The target was a DUF2635 domain-containing protein from Vibrio, possibly just one domain of it. Its sequence was: MNKAKTANAPKTELILAPNKGLLVRHPDGKPLSKEGEKVKRTAYWVRRLKDKSVIELEKLPEKKAVEAKTPTEDAKA

The binder was an antibody Fv, numbered sequentially along its heavy and light chains, and it began as: VH: EVQLVQSGAEVKKPGESLKISCKGSGYIFTDYDIHWVRQAPGQRLEWMGSIDTDTGKPAYNQKFKDRFVFSLDTSVSTAYLQISSLKAEDTAVYYCARDMNPGLDYWGQGTTVTVSS VL: DIQMTQSPSSVSASVGDRVTITCSASQGVGSYVNWYQQKPGKAPKLLIYHADYLRSGVPSRFSGSGSGTDFTLTISSLQPEDFATYYCQYDYINDNTFGGGTKLEIK

Co-folded model of the target and the binder:
């Protein structure tokens, strides 16, 4: 039982994906994966969360095979 | 464990002011913005606005830009909602909530405010 | 400003029923819709974020779907503890709107 300290510790990683239609880049210039990827919790990424450039996910998407393509449909909206 | 704890219930008369506190614990307070949400008795949830906990910059729903002020004391991981010139229509439960982006993942217990003569 | 219209405003259903609640945006909102459950006297709880991601700890009988203007929350097999009011929320940078709520009553 006990991993209370682990549950209370600040996260050292975030799972992030770019927000709606944005191209978001790592500090080194490489694109952030549109499906989401783990990144280190840094001031750079916390700022991207607060300006809504990225969304935070609790876990990486496991599977999307049956879902409709969303970027094209979201663009119509 | 992440918690947001709000100050206790308030009973006020029209024209008075109040300040509600919302203390965050169990996480890095400046990593996540705080939102304020109001709920009048029997009514829907109503977004009042948010405050960037790193910069202190608030963003207000247009409806609440007049008598409502968001502020912070990050040294004690606390957000504040100040309401001035209270009116009977300000009677509601006021919630603070943490923005996970997206979604308000942790909420305070609410502060009941009653404004009556 | 974007308006979020929930329907129905209330629903009465039996344990085991499949319940669907809808939320319609006045204009396109992509997938920026979250769903909350609120029980009387309690703060809301986040169920679904970004249209269809289930929050950790929320039972798998809850699911969300939709994009653009039309969004649904589905409870696949209603349980007694699901008696509550449900809210959708449009959640974007400095632009947030809750729906009017749907009260779910157990028959």
């Amino acid at each position: 039982m006990n991993k209370a300290k682990t549950a209370n510790a600040p996260k050292t990683e975030l799972i992030l994906a770019p927000n709606k239609g944005l191209l978001v880049r790592h500090p080194d210039g490489k694109p952030l994966s549109k499906e989401g990827e783990k990144v280190k919790r840094t001031a750079y990424w916390v700022r991207r969360l607060k300006d809504k450039s990225v969304i935070e996910l609790e876990k990486l998407p496991e599977k999307k095979a049956v879902e409709a393509k969303t970027p094209t449909e979201d663009a119509k909206a | 464990e992440v918690q947001l704890v709000q100050s206790g219930a308030e009973v006020k008369k029209p024209g008075e002011s109040l300040k509600i506190s919302c203390k965050g614990s169990g996480y890095i307070f400046t990593d996540y913005d705080i939102h304020w949400v109001r709920q009048a008795p029997g009514q829907r949830l109503e977004w009042m606005g948010s405050i960037d906990t790193d910069t202190g910059k608030p963003a207000y729903n247009q409806k609440f830009k007049d008598r409502f002020v968001f502020s912070l004391d990050t040294s004690v991981s606390t957000a504040y909602l100040q309401i001035s010139s209270l009116k009977a229509e300000d009677t509601a439960v006021y919630y603070c909530a943490r923005d996970m982006n997206p979604g308000l993942d942790y909420w305070g217990q609410g502060t009941t405010v009653t404004v009556s003569s | 400003d974007i308006q979020m219209t929930q329907s129905p405003s209330s629903v009465s259903a039996s344990v085991g029923d499949r319940v669907t609640i809808t939320c319609s945006a006045s204009q396109g909102v992509g997938s920026y819709v979250n769903w909350y459950q609120q029980k009387p006297g309690k703060a809301p709880k986040l169920l679904i974020y970004h249209a269809d991601y289930l929050r950790s700890g929320v039972p798998s009988r809850f699911s969300g779907s939709g994009s653009g203007t039309d969004f649904t929350l589905t409870i696949s097999s209603l349980q007694p503890e699901d008696f509550a009011t449900y809210y959708c929320q449009y959640d974007y940078i400095n632009d947030n709107t809750f729906g009017g709520g749907t009260k779910l009553e157990i028959k």

The target's site included a largely charged helical stretch (V46, R47 and L49 to D51), a strand (V54 to L57) and loop residues such as R41, K52 and E58. Every structure and outcome here was computed, and none was measured. Each variant was compared with the baseline, the best design up to that point.

## Variant 1: light CDR2

The first variant paired light D52E with light L54G. The starting design had no reliable placement on the target, so neither old residue had known partners. With these swaps, predicted affinity held. Lengthening an acid and removing a leucine side chain left the placement uncertain, and the starting design remained the baseline.

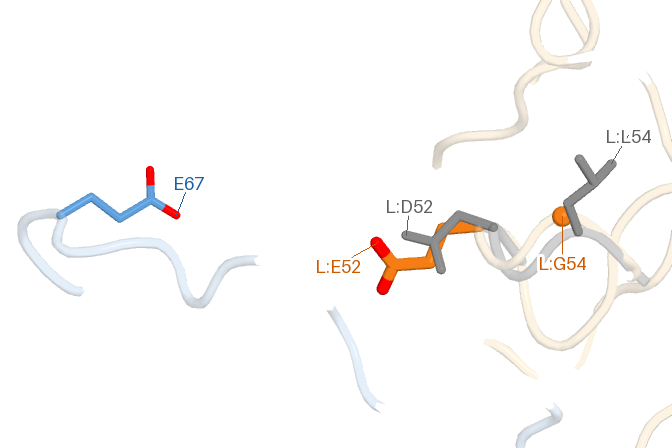
Light D52E and L54G with target E67, showing old side chains in gray, new ones in orange and the target in blue. Throughout, dashed lines are the polar contacts of just the one model drawn; the text counts only contacts that most of the models share.

## Variant 2: light CDR3

Light Y92W enlarged an aromatic residue whose contacts were unknown. The variant's engagement with the target likely faded. Tryptophan offered more surface for packing, but without a settled complex no contact could explain the decline.

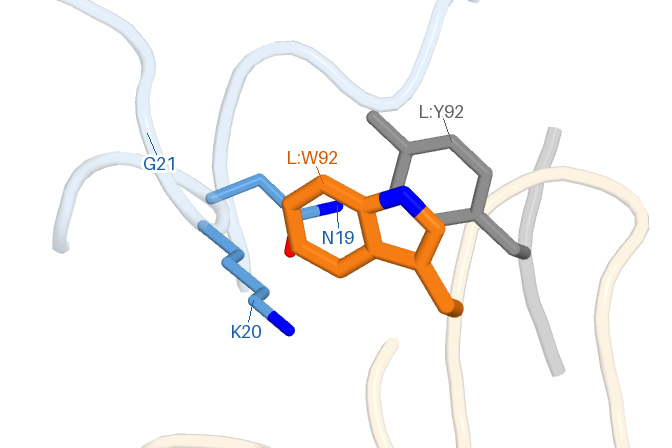
Light Y92W with target N19, K20 and G21.

## Variant 3: light CDR3

Light D91Y replaced an acid, also without defined partners, with an aromatic ring. It was predicted to preserve affinity. The binder still lacked a clear position, and the swap was set aside.

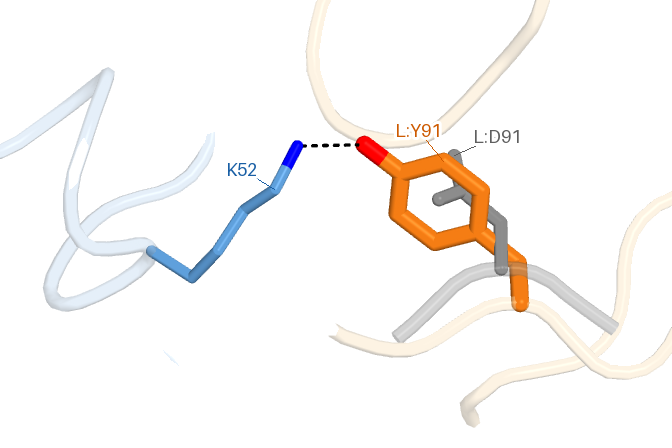
Light D91Y with target K52.

## Variant 4: heavy CDR1 and CDR2

Heavy G26R and heavy D54W put large side chains at two positions with no established contacts. The pair likely disfavored complex formation. No trustworthy arrangement emerged, leaving the cause unknown.

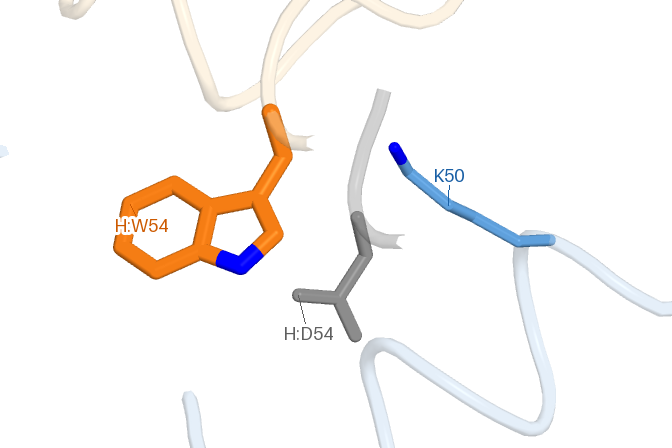
Heavy D54W with target K50.

## Variant 5: heavy CDR3

Heavy N101S shortened a polar side chain that had no assignable partner. On this prediction, binding would be no different. The complex stayed unresolved, and the baseline stood.

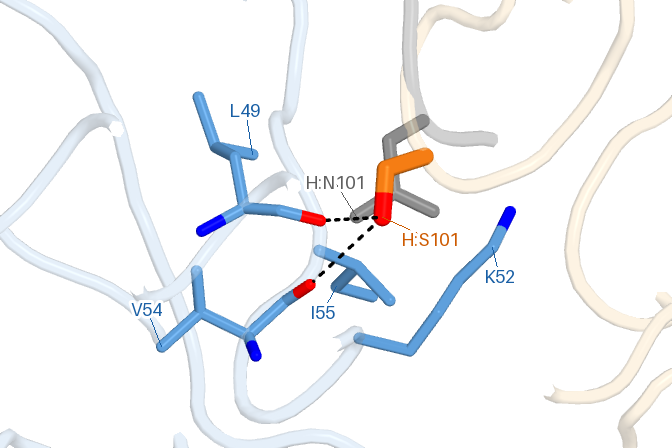
Heavy N101S with target L49, K52, V54 and I55.

## Variant 6: both CDR3 loops

Heavy P102I came with light I93Q, again at positions whose contacts were undetermined. The combination appeared detrimental to predicted binding. Losing proline may have loosened the heavy loop, but no dependable structure supported that idea or separated the swaps.

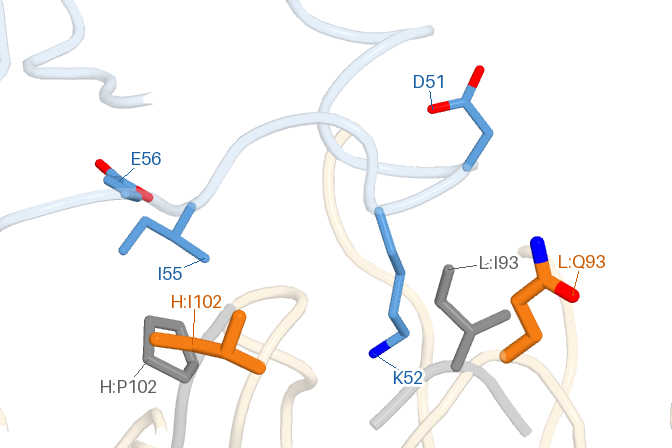
Heavy P102I and light I93Q with target D51, K52, I55 and E56.

## Variant 7: heavy CDR3

Heavy M100R exchanged a nonpolar methionine, with no known partner, for a positively charged arginine. Predicted affinity rose, and the binder took up a well-defined position for the first time. Heavy R100 hydrogen-bonded to the backbone of target E56. Its long, donor-rich side chain probably helped anchor the loop along the target's strand, which ran between acidic E56 and E58. This variant became the baseline.

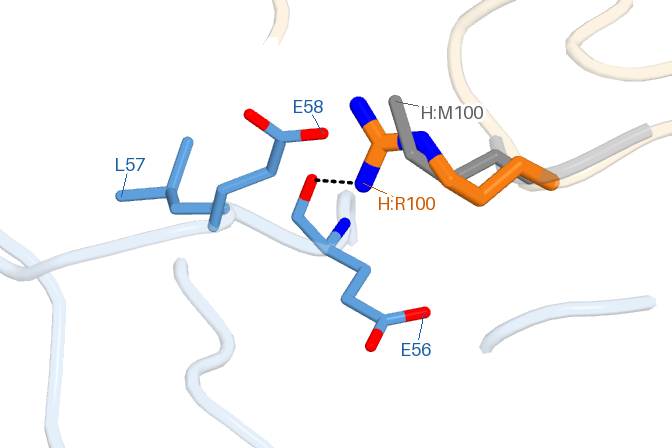
Heavy M100R with target E56, L57 and E58.

## Variant 8: heavy CDR1 and light CDR3

Heavy Y32N was combined with light D91G. The tyrosine had hydrogen-bonded to target R41, and the aspartate had formed a salt bridge with target K52. Engagement likely remained steady.

Heavy N32 only grazed target K50, and light G91 had no lasting contact. Heavy D33 lost its packing with target K50, and light Y32 its backbone bond to target K20. New packing, of heavy R100 against target E56 and light Y92 against target K52, may have compensated. Neither swap was kept.

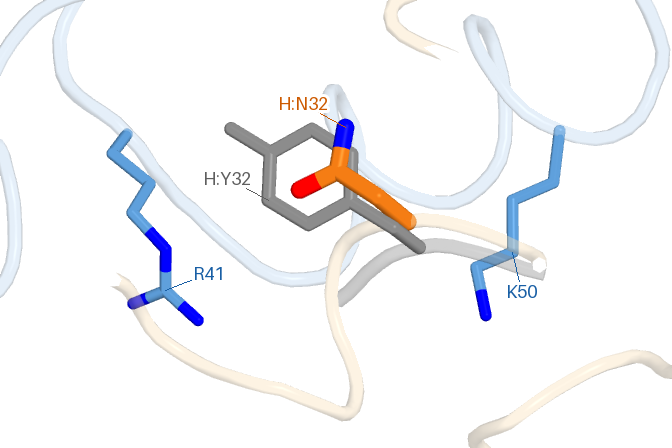
Heavy Y32N with target R41 and K50.

## Variant 9: heavy CDR3

Heavy R100K and heavy P102H changed the arginine bonded to the target's E56 backbone and a proline resting against target I55. Together they were predicted to reduce affinity, and the binder's placement became uncertain again. Lysine kept the charge but lacked arginine's broad hydrogen-bonding group, while histidine gave up proline's rigidity. Either could have been responsible.

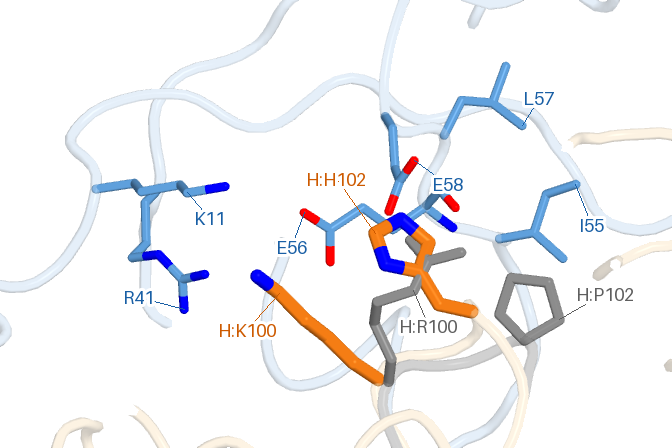
Heavy R100K and P102H, laid onto the earlier design's pose, with target K11, R41 and I55 to E58.

## Variant 10: heavy CDR1

Heavy I28K put a charge where isoleucine had lain against target P10. It likely left complex formation unaffected. The lysine found no stable partner. Packing was also lost between heavy D33 and target K50 and between light I93 and target D51, while heavy R100 settled against target E56. The P10 contact thus seemed dispensable, though the baseline retained isoleucine.

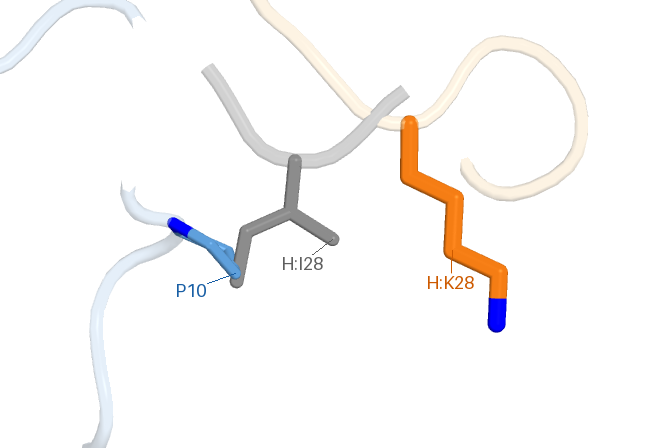
Heavy I28K with target P10.

## Variant 11: light CDR3

Light I93P replaced a side chain that had touched target D51 and K52. On this prediction, binding would be about the same. Proline kept only the K52 contact, light Y32 lost its backbone bond to target K20, and heavy R100 gained packing with target E56. A compact nonpolar residue apparently sufficed here, but the swap was not adopted.

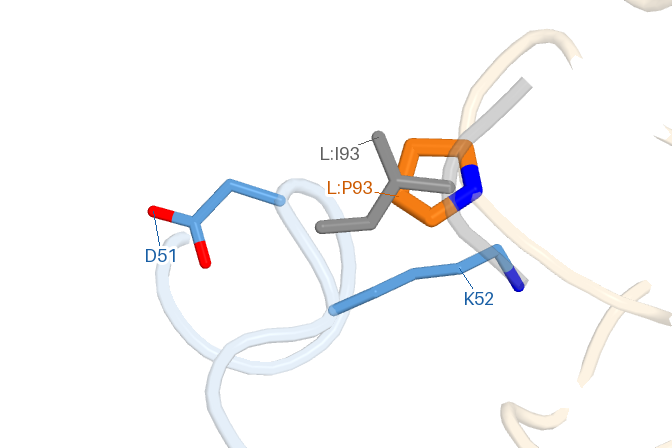
Light I93P with target D51 and K52.

## Variant 12: heavy CDR1 and CDR2

Heavy G26P accompanied heavy D52F. The glycine's backbone had hydrogen-bonded to target N8, and the aspartate had made salt bridges with target R47 and K50. The pair appeared detrimental to modelled binding, and the defined arrangement was lost. Phenylalanine could not balance two positive charges, a plausible cause, although proline may equally have distorted the backbone of CDR1.

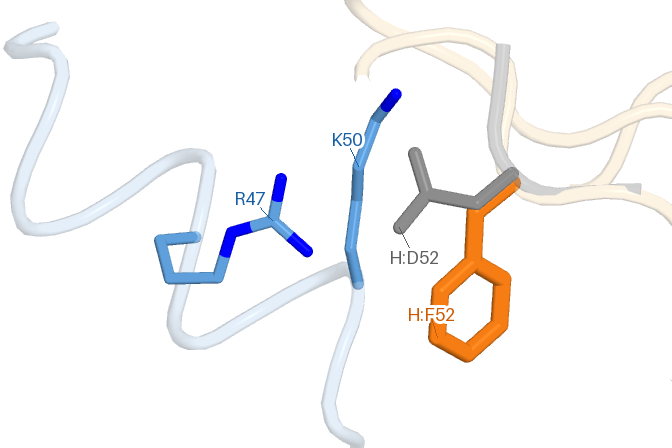
Heavy D52F, laid onto the earlier design's pose, with target R47 and K50.

## Variant 13: both CDR3 loops

Heavy N101S and light Y92W returned together, now alongside heavy R100. The asparagine had touched target L49 and K52, hydrogen-bonding to K52 and to the backbones of L49, V54 and E56. The tyrosine had only brushed target K52. With both swaps in place, predicted affinity rose.

Heavy S101 kept the packing and backbone bond with target L49, plus the backbone pairing with target E56. Light W92 lay against target K52, whose long side chain suited a broad ring. The smaller serine may have eased that fit, but neither swap was isolated on this baseline. Neither had helped the starting design, which suggested that their value depended on context. Both were carried forward.

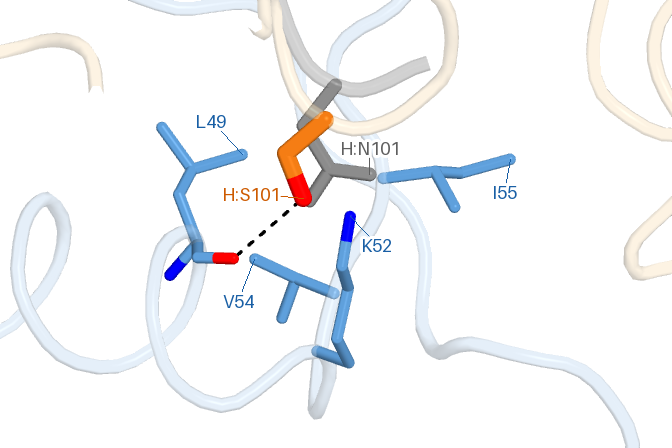
Heavy N101S with target L49, K52, V54 and I55.

## Variant 14: heavy CDR2 and CDR3

Heavy D54S was paired with heavy R100Y. The aspartate had skimmed target R47 and K50, while the arginine had packed against target E56 and bonded to its backbone. Engagement likely faded sharply, and no credible placement remained. Losing arginine was the likelier cause, since introducing it had first settled the complex, but a contribution from D54S could not be excluded.

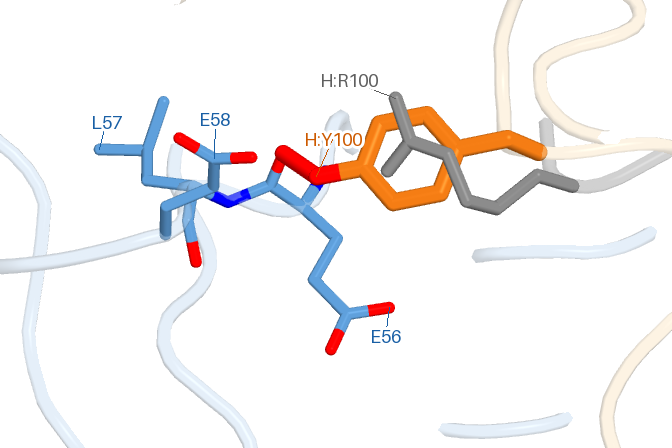
Heavy R100Y with target E56, L57 and E58.

## Variant 15: heavy CDR3 and light CDR1

Heavy G103R came with light Y32N. The glycine had made no persistent contact, whereas the tyrosine had leaned on target N19 and bonded to the backbone of target K20. Compared with the baseline, the pair was predicted to enhance affinity greatly.

Heavy R103 took over the bond to the target's E56 backbone from heavy R100, which now formed a salt bridge with E56 despite lying near positive target K11. Heavy Y32 also hydrogen-bonded to E56. Heavy S101 lost its backbone bond to target L49, and light N32 only grazed target N19. The network around E56 probably drove the gain, though the smaller light residue may have helped the binder shift. This became the baseline.

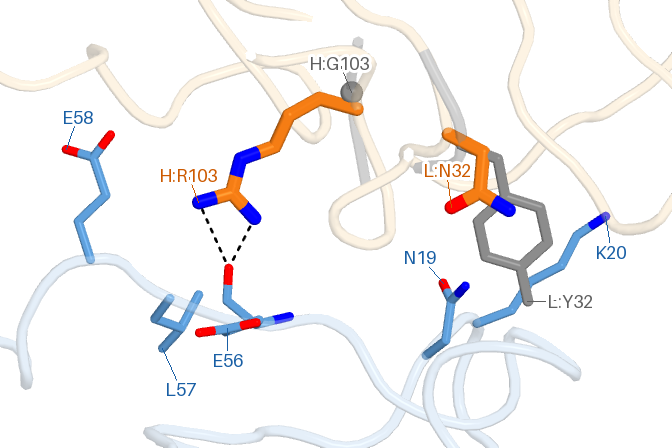
Light Y32N and heavy G103R with target N19, K20 and E56 to E58.

## Variant 16: heavy CDR1 and CDR2

Heavy Y32F removed the hydroxyl bonded to target E56, and heavy D54L replaced an acid at the fringe of target R47 and K50. The swaps likely left complex formation unaffected. Heavy F32 made only glancing contact with target R41, K50 and E56, as did heavy L54 with target K50. Neither the hydroxyl nor the acid seemed essential, and the baseline was unchanged.

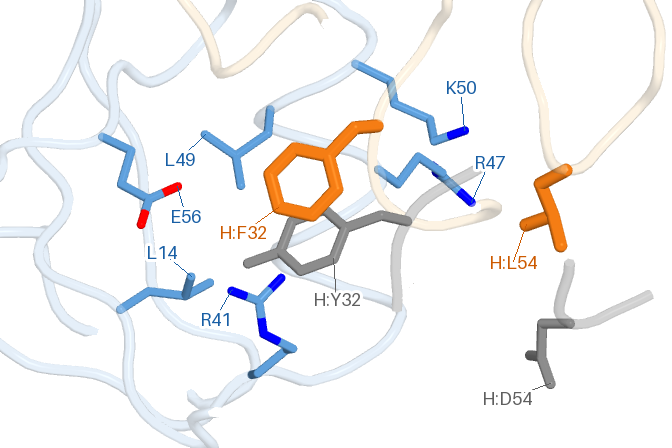
Heavy Y32F and D54L with target L14, R41, R47, L49, K50 and E56.

## Variant 17: both CDR1 loops

Heavy D31E was combined with light G30T. The aspartate had touched target V46 and R41, forming a salt bridge with the latter, while the glycine had no regular partner. On this prediction, binding would be weaker.

Heavy E31 kept those contacts, light T30 brushed target N19 and K20, and light W92 gained packing with target N19. Heavy Y32 lost its bond to target E56, but variant 16 had tolerated that loss. The contacts did not explain the decline.

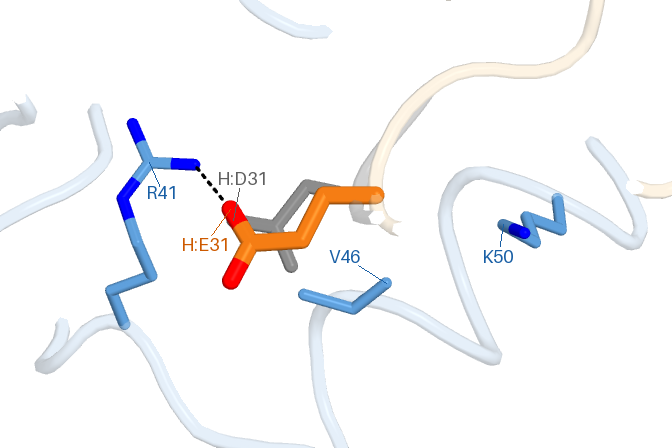
Heavy D31E with target R41, V46 and K50.

## What the predictions favored

The best design was variant 15, predicted to bind far better than the start through a well-defined interface. It carried heavy M100R, N101S and G103R with light Y32N and Y92W: VH: EVQLVQSGAEVKKPGESLKISCKGSGYIFTDYDIHWVRQAPGQRLEWMGSIDTDTGKPAYNQKFKDRFVFSLDTSVSTAYLQISSLKAEDTAVYYCARDRSPRLDYWGQGTTVTVSS VL: DIQMTQSPSSVSASVGDRVTITCSASQGVGSNVNWYQQKPGKAPKLLIYHADYLRSGVPSRFSGSGSGTDFTLTISSLQPEDFATYYCQYDWINDNTFGGGTKLEIK

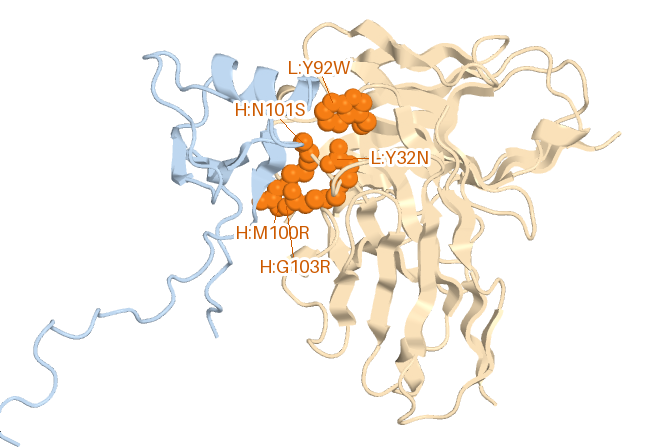
The whole final complex, with the target in pale blue, the binder in pale orange and side chains differing from the start as orange spheres.

The predictions favored a heavy CDR3 fitted to the target's strand. Arginines at heavy 100 and 103 engaged the side chain and backbone of target E56. Between them, a small polar S101 bonded to the backbone of target V54 and E56, and P102 rested on target I55.

Acids suited the target's basic residues: heavy D31 met R41, heavy D33 met K50, heavy D52 met R47 and K50, and heavy D99 and light D91 met K52. A broad ring at light 92 also covered target K52. Heavy 28, 32 and 54 and light 91 and 93 each tolerated some change.

The predictions argued against replacing heavy R100, even with lysine, and against disturbing heavy P102, D52 or G26. Those warnings came from paired swaps, so the cost of each alone remained uncertain.